# Side-chain replacements in a minibinder against a Cyanovirin-N domain-containing protein

The target was a Cyanovirin-N domain-containing protein from *Emmonsia crescens*.

Target sequence: MKIFLPFALALISLGPKTVAAECYAQEGSEHCADRRSVYDSVNDYCIANFNSHANGGYKVYTYRTGKVIISHIGTWNSASECMTAGYSVLSDCYGLKDGGGWVGNGKSFNIQYCDLK

Starting binder: DEEIEEILEEIADILEEEVEEIKEEVEDGDDKEEVLKKIKEALDIIAVLIENYPLSKKVKKKLNKLIHELFRLSVILEEN

Folding the sequences together gives this model.
């Protein structure tokens, strides 16, 4: 196993990304969209919206397992940067809490994937 | 820079009080359109903070919670 590469990746991921992601307080809902559907929603949202301001708006994605609701503040330079923010929320929060948010320099990404309480 | 941080923390606290008032207005069944307008105004202030100022971890964490509450209330109002 090459120890050098994992350490380099760990140093990169020590940045604001891990600090900026916060899971919501809501937890334990029985109706949550499955992880694949949530991942797909992040991709679709970011592709459509990475470079425009939401102005308080949000998008709802409806699946058999549940709804995914996404909003953002600010803009990203690319869809993949937006997706990285969304993926960090999922990595930290999916399975533990019912949603979460990411706040970075000049922007935020916010997602709820379970029933609102 | 500590003085700027204290100002941003105070603004976040004022926003938190406003969000609690909005939450009460939603629970009381106040006029939907007026409450949605207040939600949008609060989100606009938060957007200005996020887009224009260096935010500490502490302020980012509080703003993230407020964004969640405003977003949650907006969805509740528009879906009911």

All structures and binding outcomes here were predicted by computer, and none was measured experimentally.

## I50A

I50A was predicted to be deleterious. In the binder's second helix, Ile50 had rested against the target's Val103, Gly106 and Lys107. Alanine kept the backbone hydrogen bond to Gly106 but no longer reached the other two, suggesting that this patch needed a larger nonpolar side chain.

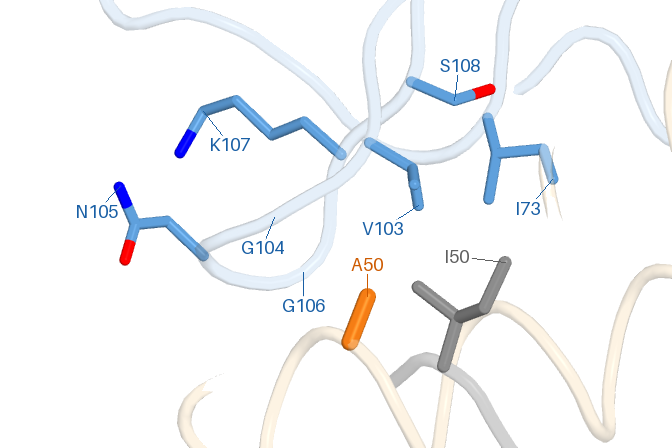
I50A beside the target's Val103, Gly106 and Lys107, with the old side chain in gray, the new one in orange and target residues in blue. In every panel, a dashed line is a polar contact in that particular model; a bond that most other predictions lack is treated as absent in the text.

## K60F

The calculation disfavored K60F, in the third helix. Lysine had touched the target's Val103, and phenylalanine reached Glu22 as well. However, the binder shifted, and its Phe71 and Glu78 lost their packing against the target's Tyr58. The rigid ring may have been hard to fit without disturbing distant contacts.

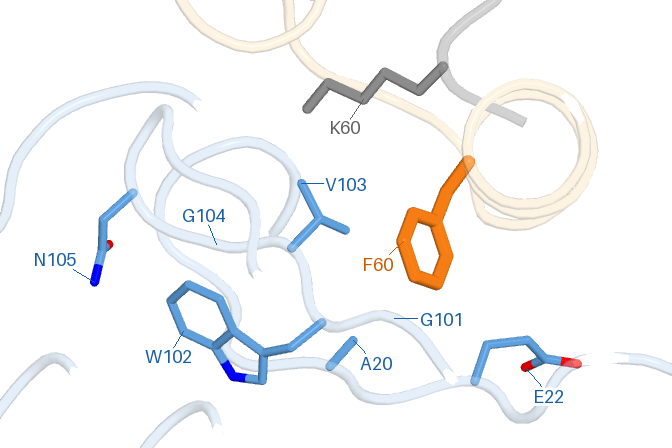
K60F with the target's Glu22 and Val103.

## I50Q/F71W

The I50Q/F71W variant ranked far lower, and the model could not place it reliably on the target. Glutamine put a polar amide where isoleucine had met the target's Val103. Tryptophan enlarged a third-helix ring that had lain against the target's Tyr58, Ile69 and Ser71. Either replacement, or both, could have been responsible.

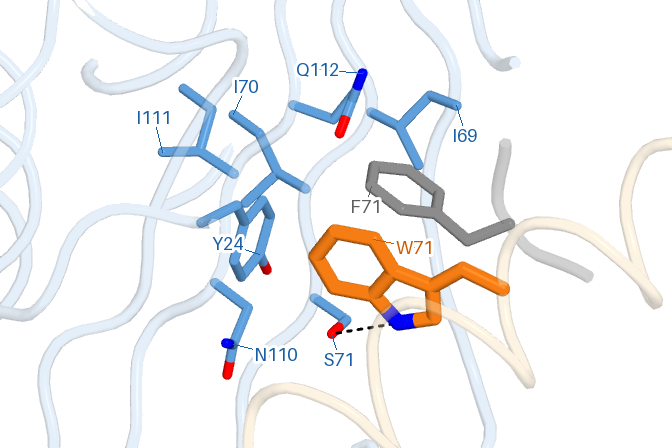
F71W with the target's Ile69, Ser71 and Asn110.

## E78W

E78W made the binder less likely to bind, by the model. Near the end of the third helix, Glu78 had both touched the target's Tyr58 and hydrogen-bonded to it. Tryptophan preserved only the packing, so the polar partnership probably mattered more than added aromatic surface.

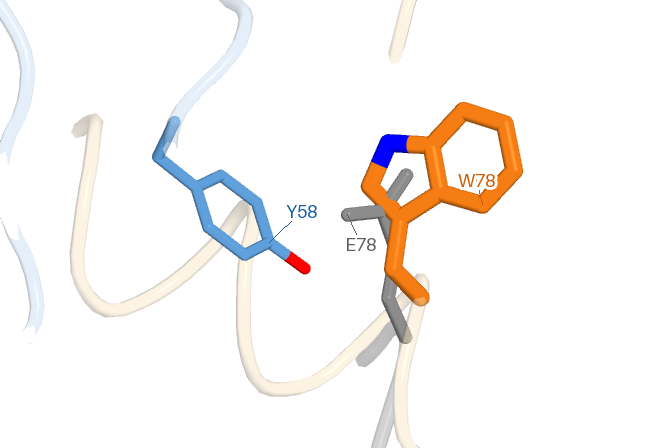
E78W with the target's Tyr58.

## E51M

E51M ranked lower than the working design, which was still the starting sequence. From the second helix, Glu51 had nestled against the target's Gly74 and hydrogen-bonded to its backbone. Methionine gave up both interactions and leaned on the target's His53, apparently a poor exchange.

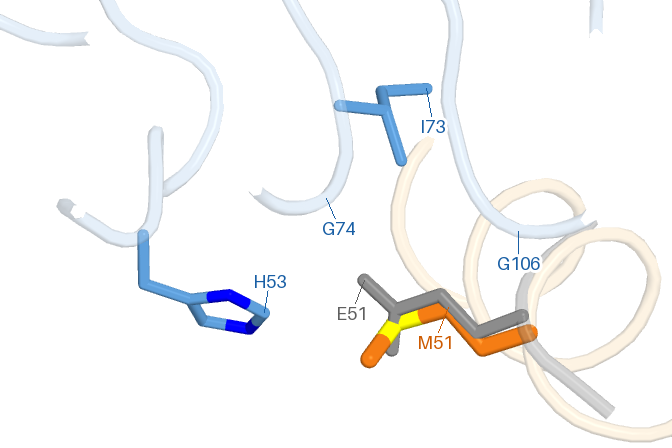
E51M with the target's His53 and Gly74.

## F71M

F71M was predicted to be beneficial and entered the working design. Of phenylalanine's target partners, Tyr58, Ile69 and Ser71, methionine retained only Ile69. Elsewhere, the binder's Ala47 and Glu51 gained contact with the target's Ile73, and its Arg72 reached the target's Leu116. A slimmer, flexible side chain may have let the helices settle more comfortably.

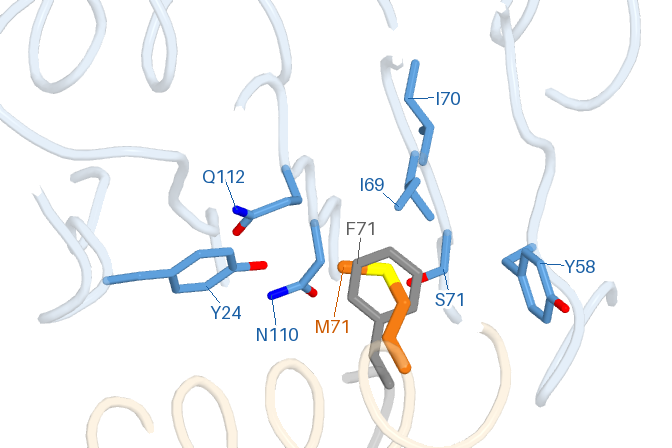
F71M with the target's Tyr58, Ile69 and Ser71.

## I50L/E51K

Together, I50L/E51K were predicted to be neutral and were not kept. Leucine lost the target's Val103 but stayed against Ile73, Gly106 and Lys107, forming a backbone hydrogen bond with Gly106. Lysine dropped glutamate's contacts with the target's Ile73 and Gly74 and only grazed Gly106. The hydrogen bond to Gly74 was thus dispensable in this combination.

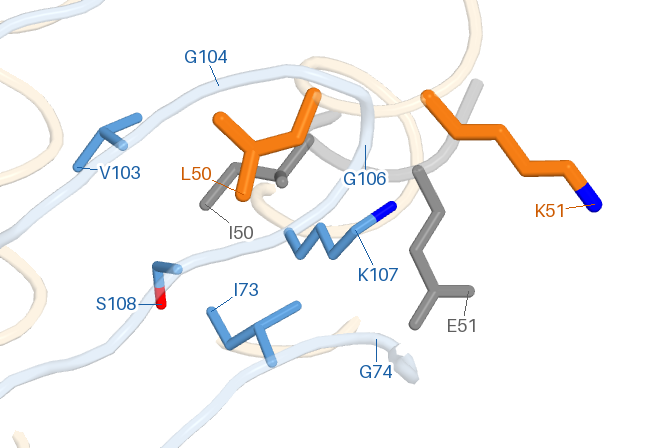
I50L/E51K with the target's Ile73, Gly74, Val103 and Gly106.

## A47L/K57N

A47L/K57N was disfavored by the calculation. In the second helix, Leu47 met the target's Ile73 just as alanine had, while Asn57 lost lysine's faint contact with the target's Glu22. The binder's Glu51 also lost its hold on Ile73 and the Gly74 backbone. Crowding by leucine was one possibility, but the replacements were not tested separately.

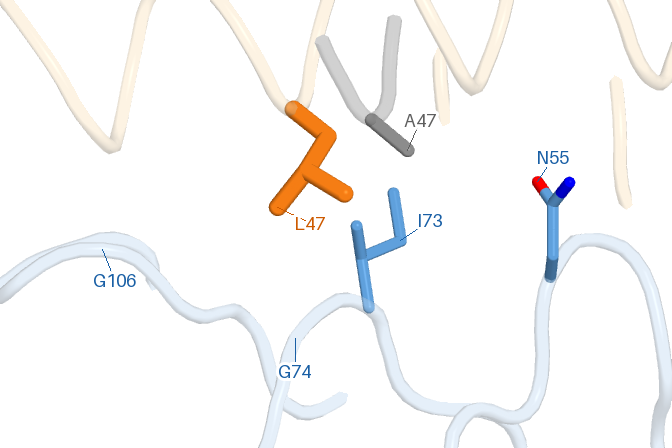
A47L with the target's Asn55, Ile73 and Gly74.

## K60M

K60M left the ranking essentially unchanged and was set aside. Methionine kept lysine's contact with the target's Val103 and added Val19 and Ala20. The site seemed to tolerate a flexible nonpolar chain, although the extra contacts brought no predicted gain.

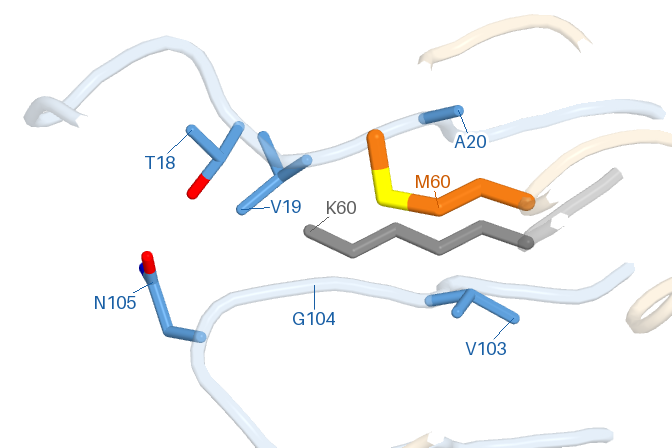
K60M with the target's Val19, Ala20 and Val103.

## H68F

With H68F, the model judged binding less likely. Midway along the third helix, His68 had lain against the target's Tyr24 and hydrogen-bonded to Gln112. Phenylalanine touched both, plus Gln26, but its ring could not form that bond. The binder's Glu78 also lost its packing on the target's Tyr58.

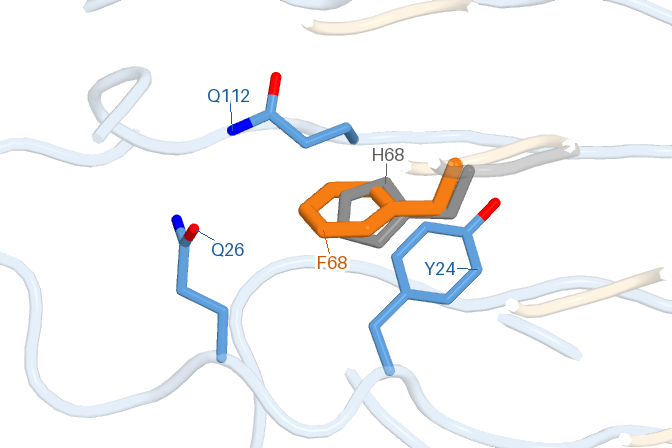
H68F with the target's Tyr24, Gln26 and Gln112.

## H68Y

H68Y was predicted to be deleterious. Tyrosine touched the same target residues as phenylalanine and hydrogen-bonded to Gln26 in place of histidine's partner, Gln112. The binder's Asn64 lost its bond to the target's Glu22 backbone. Since a polar group did not rescue the larger ring, shape may have been the problem.

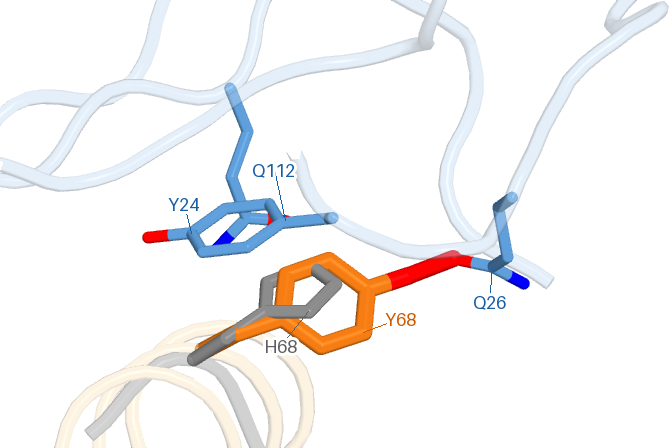
H68Y with the target's Tyr24, Gln26 and Gln112.

## K60L/H68M

The calculation favored K60L/H68M, and both replacements were carried forward. Leu60 kept the target's Val103 and added Thr18. Met68 gave up the bond to the target's Gln112 but lay across Glu22, Cys23, Tyr24, Gly100 and Gly101, with a backbone hydrogen bond to Tyr24.

The binder shifted, and its Asn64 exchanged hydrogen bonds with the target's Glu22 and Asn110 for one to the Gly101 backbone. Glycines leave room for a close approach, which a flexible methionine could plausibly exploit. Still, neither replacement was tried alone, so the credit belonged to the pair.

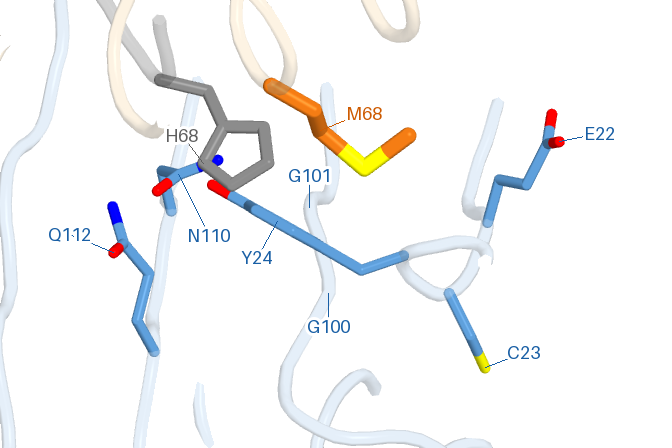
H68M with the target's Glu22, Cys23, Tyr24, Gly100 and Gly101.

## S74K

S74K ranked higher and joined the working design. On the third helix, the short Ser74 had scarcely reached the target's Tyr58. Lysine lay against that residue and hydrogen-bonded to the target's Gly56 backbone, while the binder's Glu79 also gained contact with Tyr58. Lysine's build probably suited the spot, offering a hydrocarbon stem for the ring and an amino tip for a backbone carbonyl.

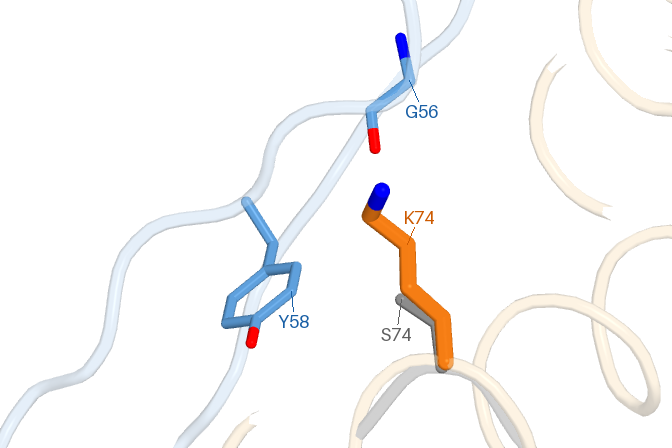
S74K with the target's Gly56 and Tyr58.

## K57Y/K65M

The predicted effect of K57Y/K65M, both in the third helix, was neutral, and the working design stayed as it was. Tyr57 covered the target's Thr18, Val19 and Ala20, where lysine had only brushed Thr18. Met65 lost lysine's salt bridge and most of its contact with the target's Glu22. A gain and a loss may have cancelled, or neither may have mattered much.

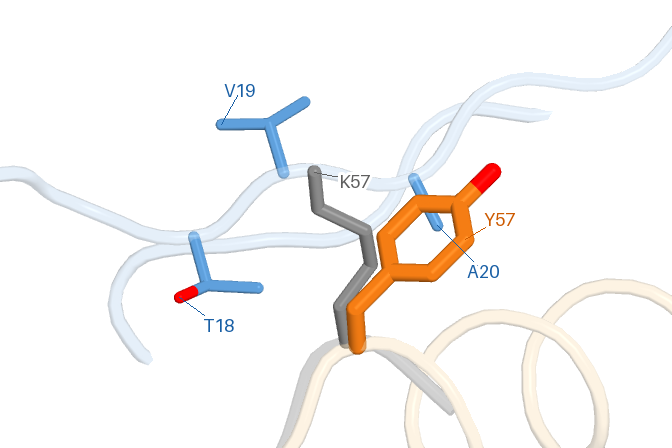
K57Y with the target's Thr18, Val19 and Ala20.

## I50E

I50E made binding far less likely, by the model, which found no dependable arrangement for the complex. Isoleucine had sat among the target's Ile73, Val103, Gly106 and Lys107. Despite the nearby lysine, burying a carboxylate against this largely nonpolar patch was probably too costly.

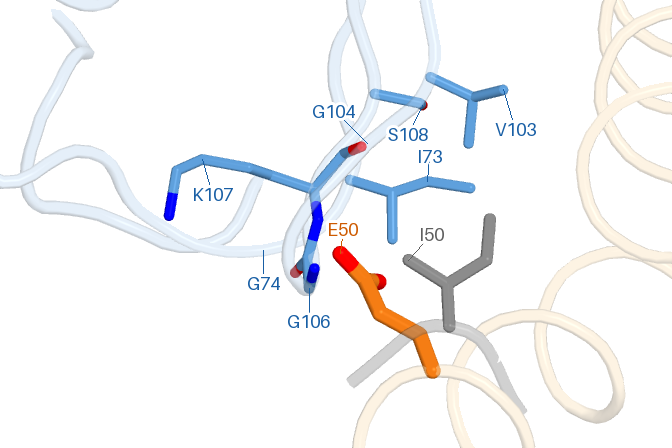
I50E, laid onto the earlier design's pose, with the target's Ile73, Val103, Gly106 and Lys107.

## I50V

I50V ranked level with the working design and was not adopted. Though a carbon shorter than isoleucine, valine still met the target's Ile73, Val103, Gly106 and Lys107. A branched nonpolar side chain of this size appeared sufficient where alanine had fallen short.

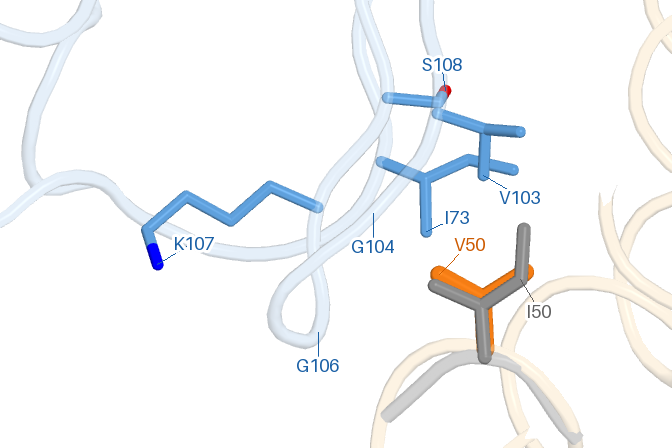
I50V with the target's Ile73, Val103, Gly106 and Lys107.

## L60I/M71I

L60I/M71I was strongly disfavored by the calculation. Ile60 kept the target's Val103 and added Thr18. Ile71 retained the target's Tyr58 and Ser71 and reached Gly56, but lost methionine's contact with Asn110 and its backbone hydrogen bond to Gln112. The binder shifted, and its Asn64 came away from the target's Trp102 and Val103. Isoleucine branches close to the backbone and may have fitted poorly at either position.

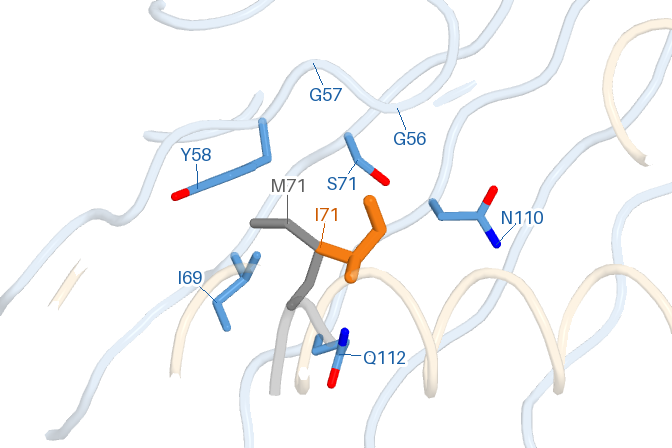
M71I with the target's Gly56, Tyr58, Ser71, Asn110 and Gln112.

## The final design

The best design carried K60L/H68M/F71M/S74K. It ranked far higher than the start, and its interface was predicted with confidence.

Final binder: DEEIEEILEEIADILEEEVEEIKEEVEDGDDKEEVLKKIKEALDIIAVLIENYPLSKKVLKKLNKLIMELMRLKVILEEN

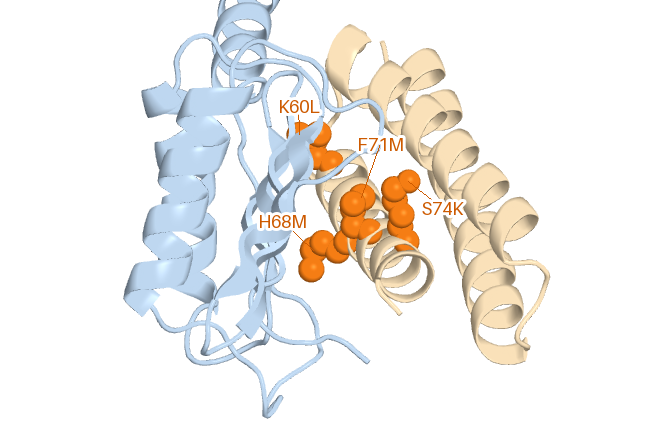
The final complex, with the target in pale blue, the binder in pale orange and side chains that differ from the start as orange spheres.

## What this target wants from a binder

The predictions favored a medium-sized nonpolar side chain at binder position 50, facing the target's Ile73, Val103, Gly106 and Lys107. Isoleucine and valine served equally, and leucine was tolerated alongside E51K. Alanine and especially glutamate were residues to avoid.

The third helix carried most of the interface, and at positions 60, 68 and 71 the calculation preferred flexible nonpolar chains to large rings. Methionine suited position 71, by the target's Tyr58, Ser71 and Asn110. Leu60 and Met68 were favored as a pair, facing the target's Val103 and its surface around Tyr24 and Gly101, respectively. Phenylalanine at 60 or 68, tyrosine at 68, and isoleucine at both 60 and 71 all ranked lower. Between these sites, the binder's Asn64 bonded to the target's Gly101 backbone and its Ile67 rested on Ile73, though neither was varied.

Around the target's Tyr58, the model favored side chains that could both pack and hydrogen-bond: lysine at binder position 74, and glutamate over tryptophan at 78. Glutamate also outranked methionine at 51. Throughout, touching more of the target was no guarantee of better predicted binding, and shape and polarity appeared to count for more.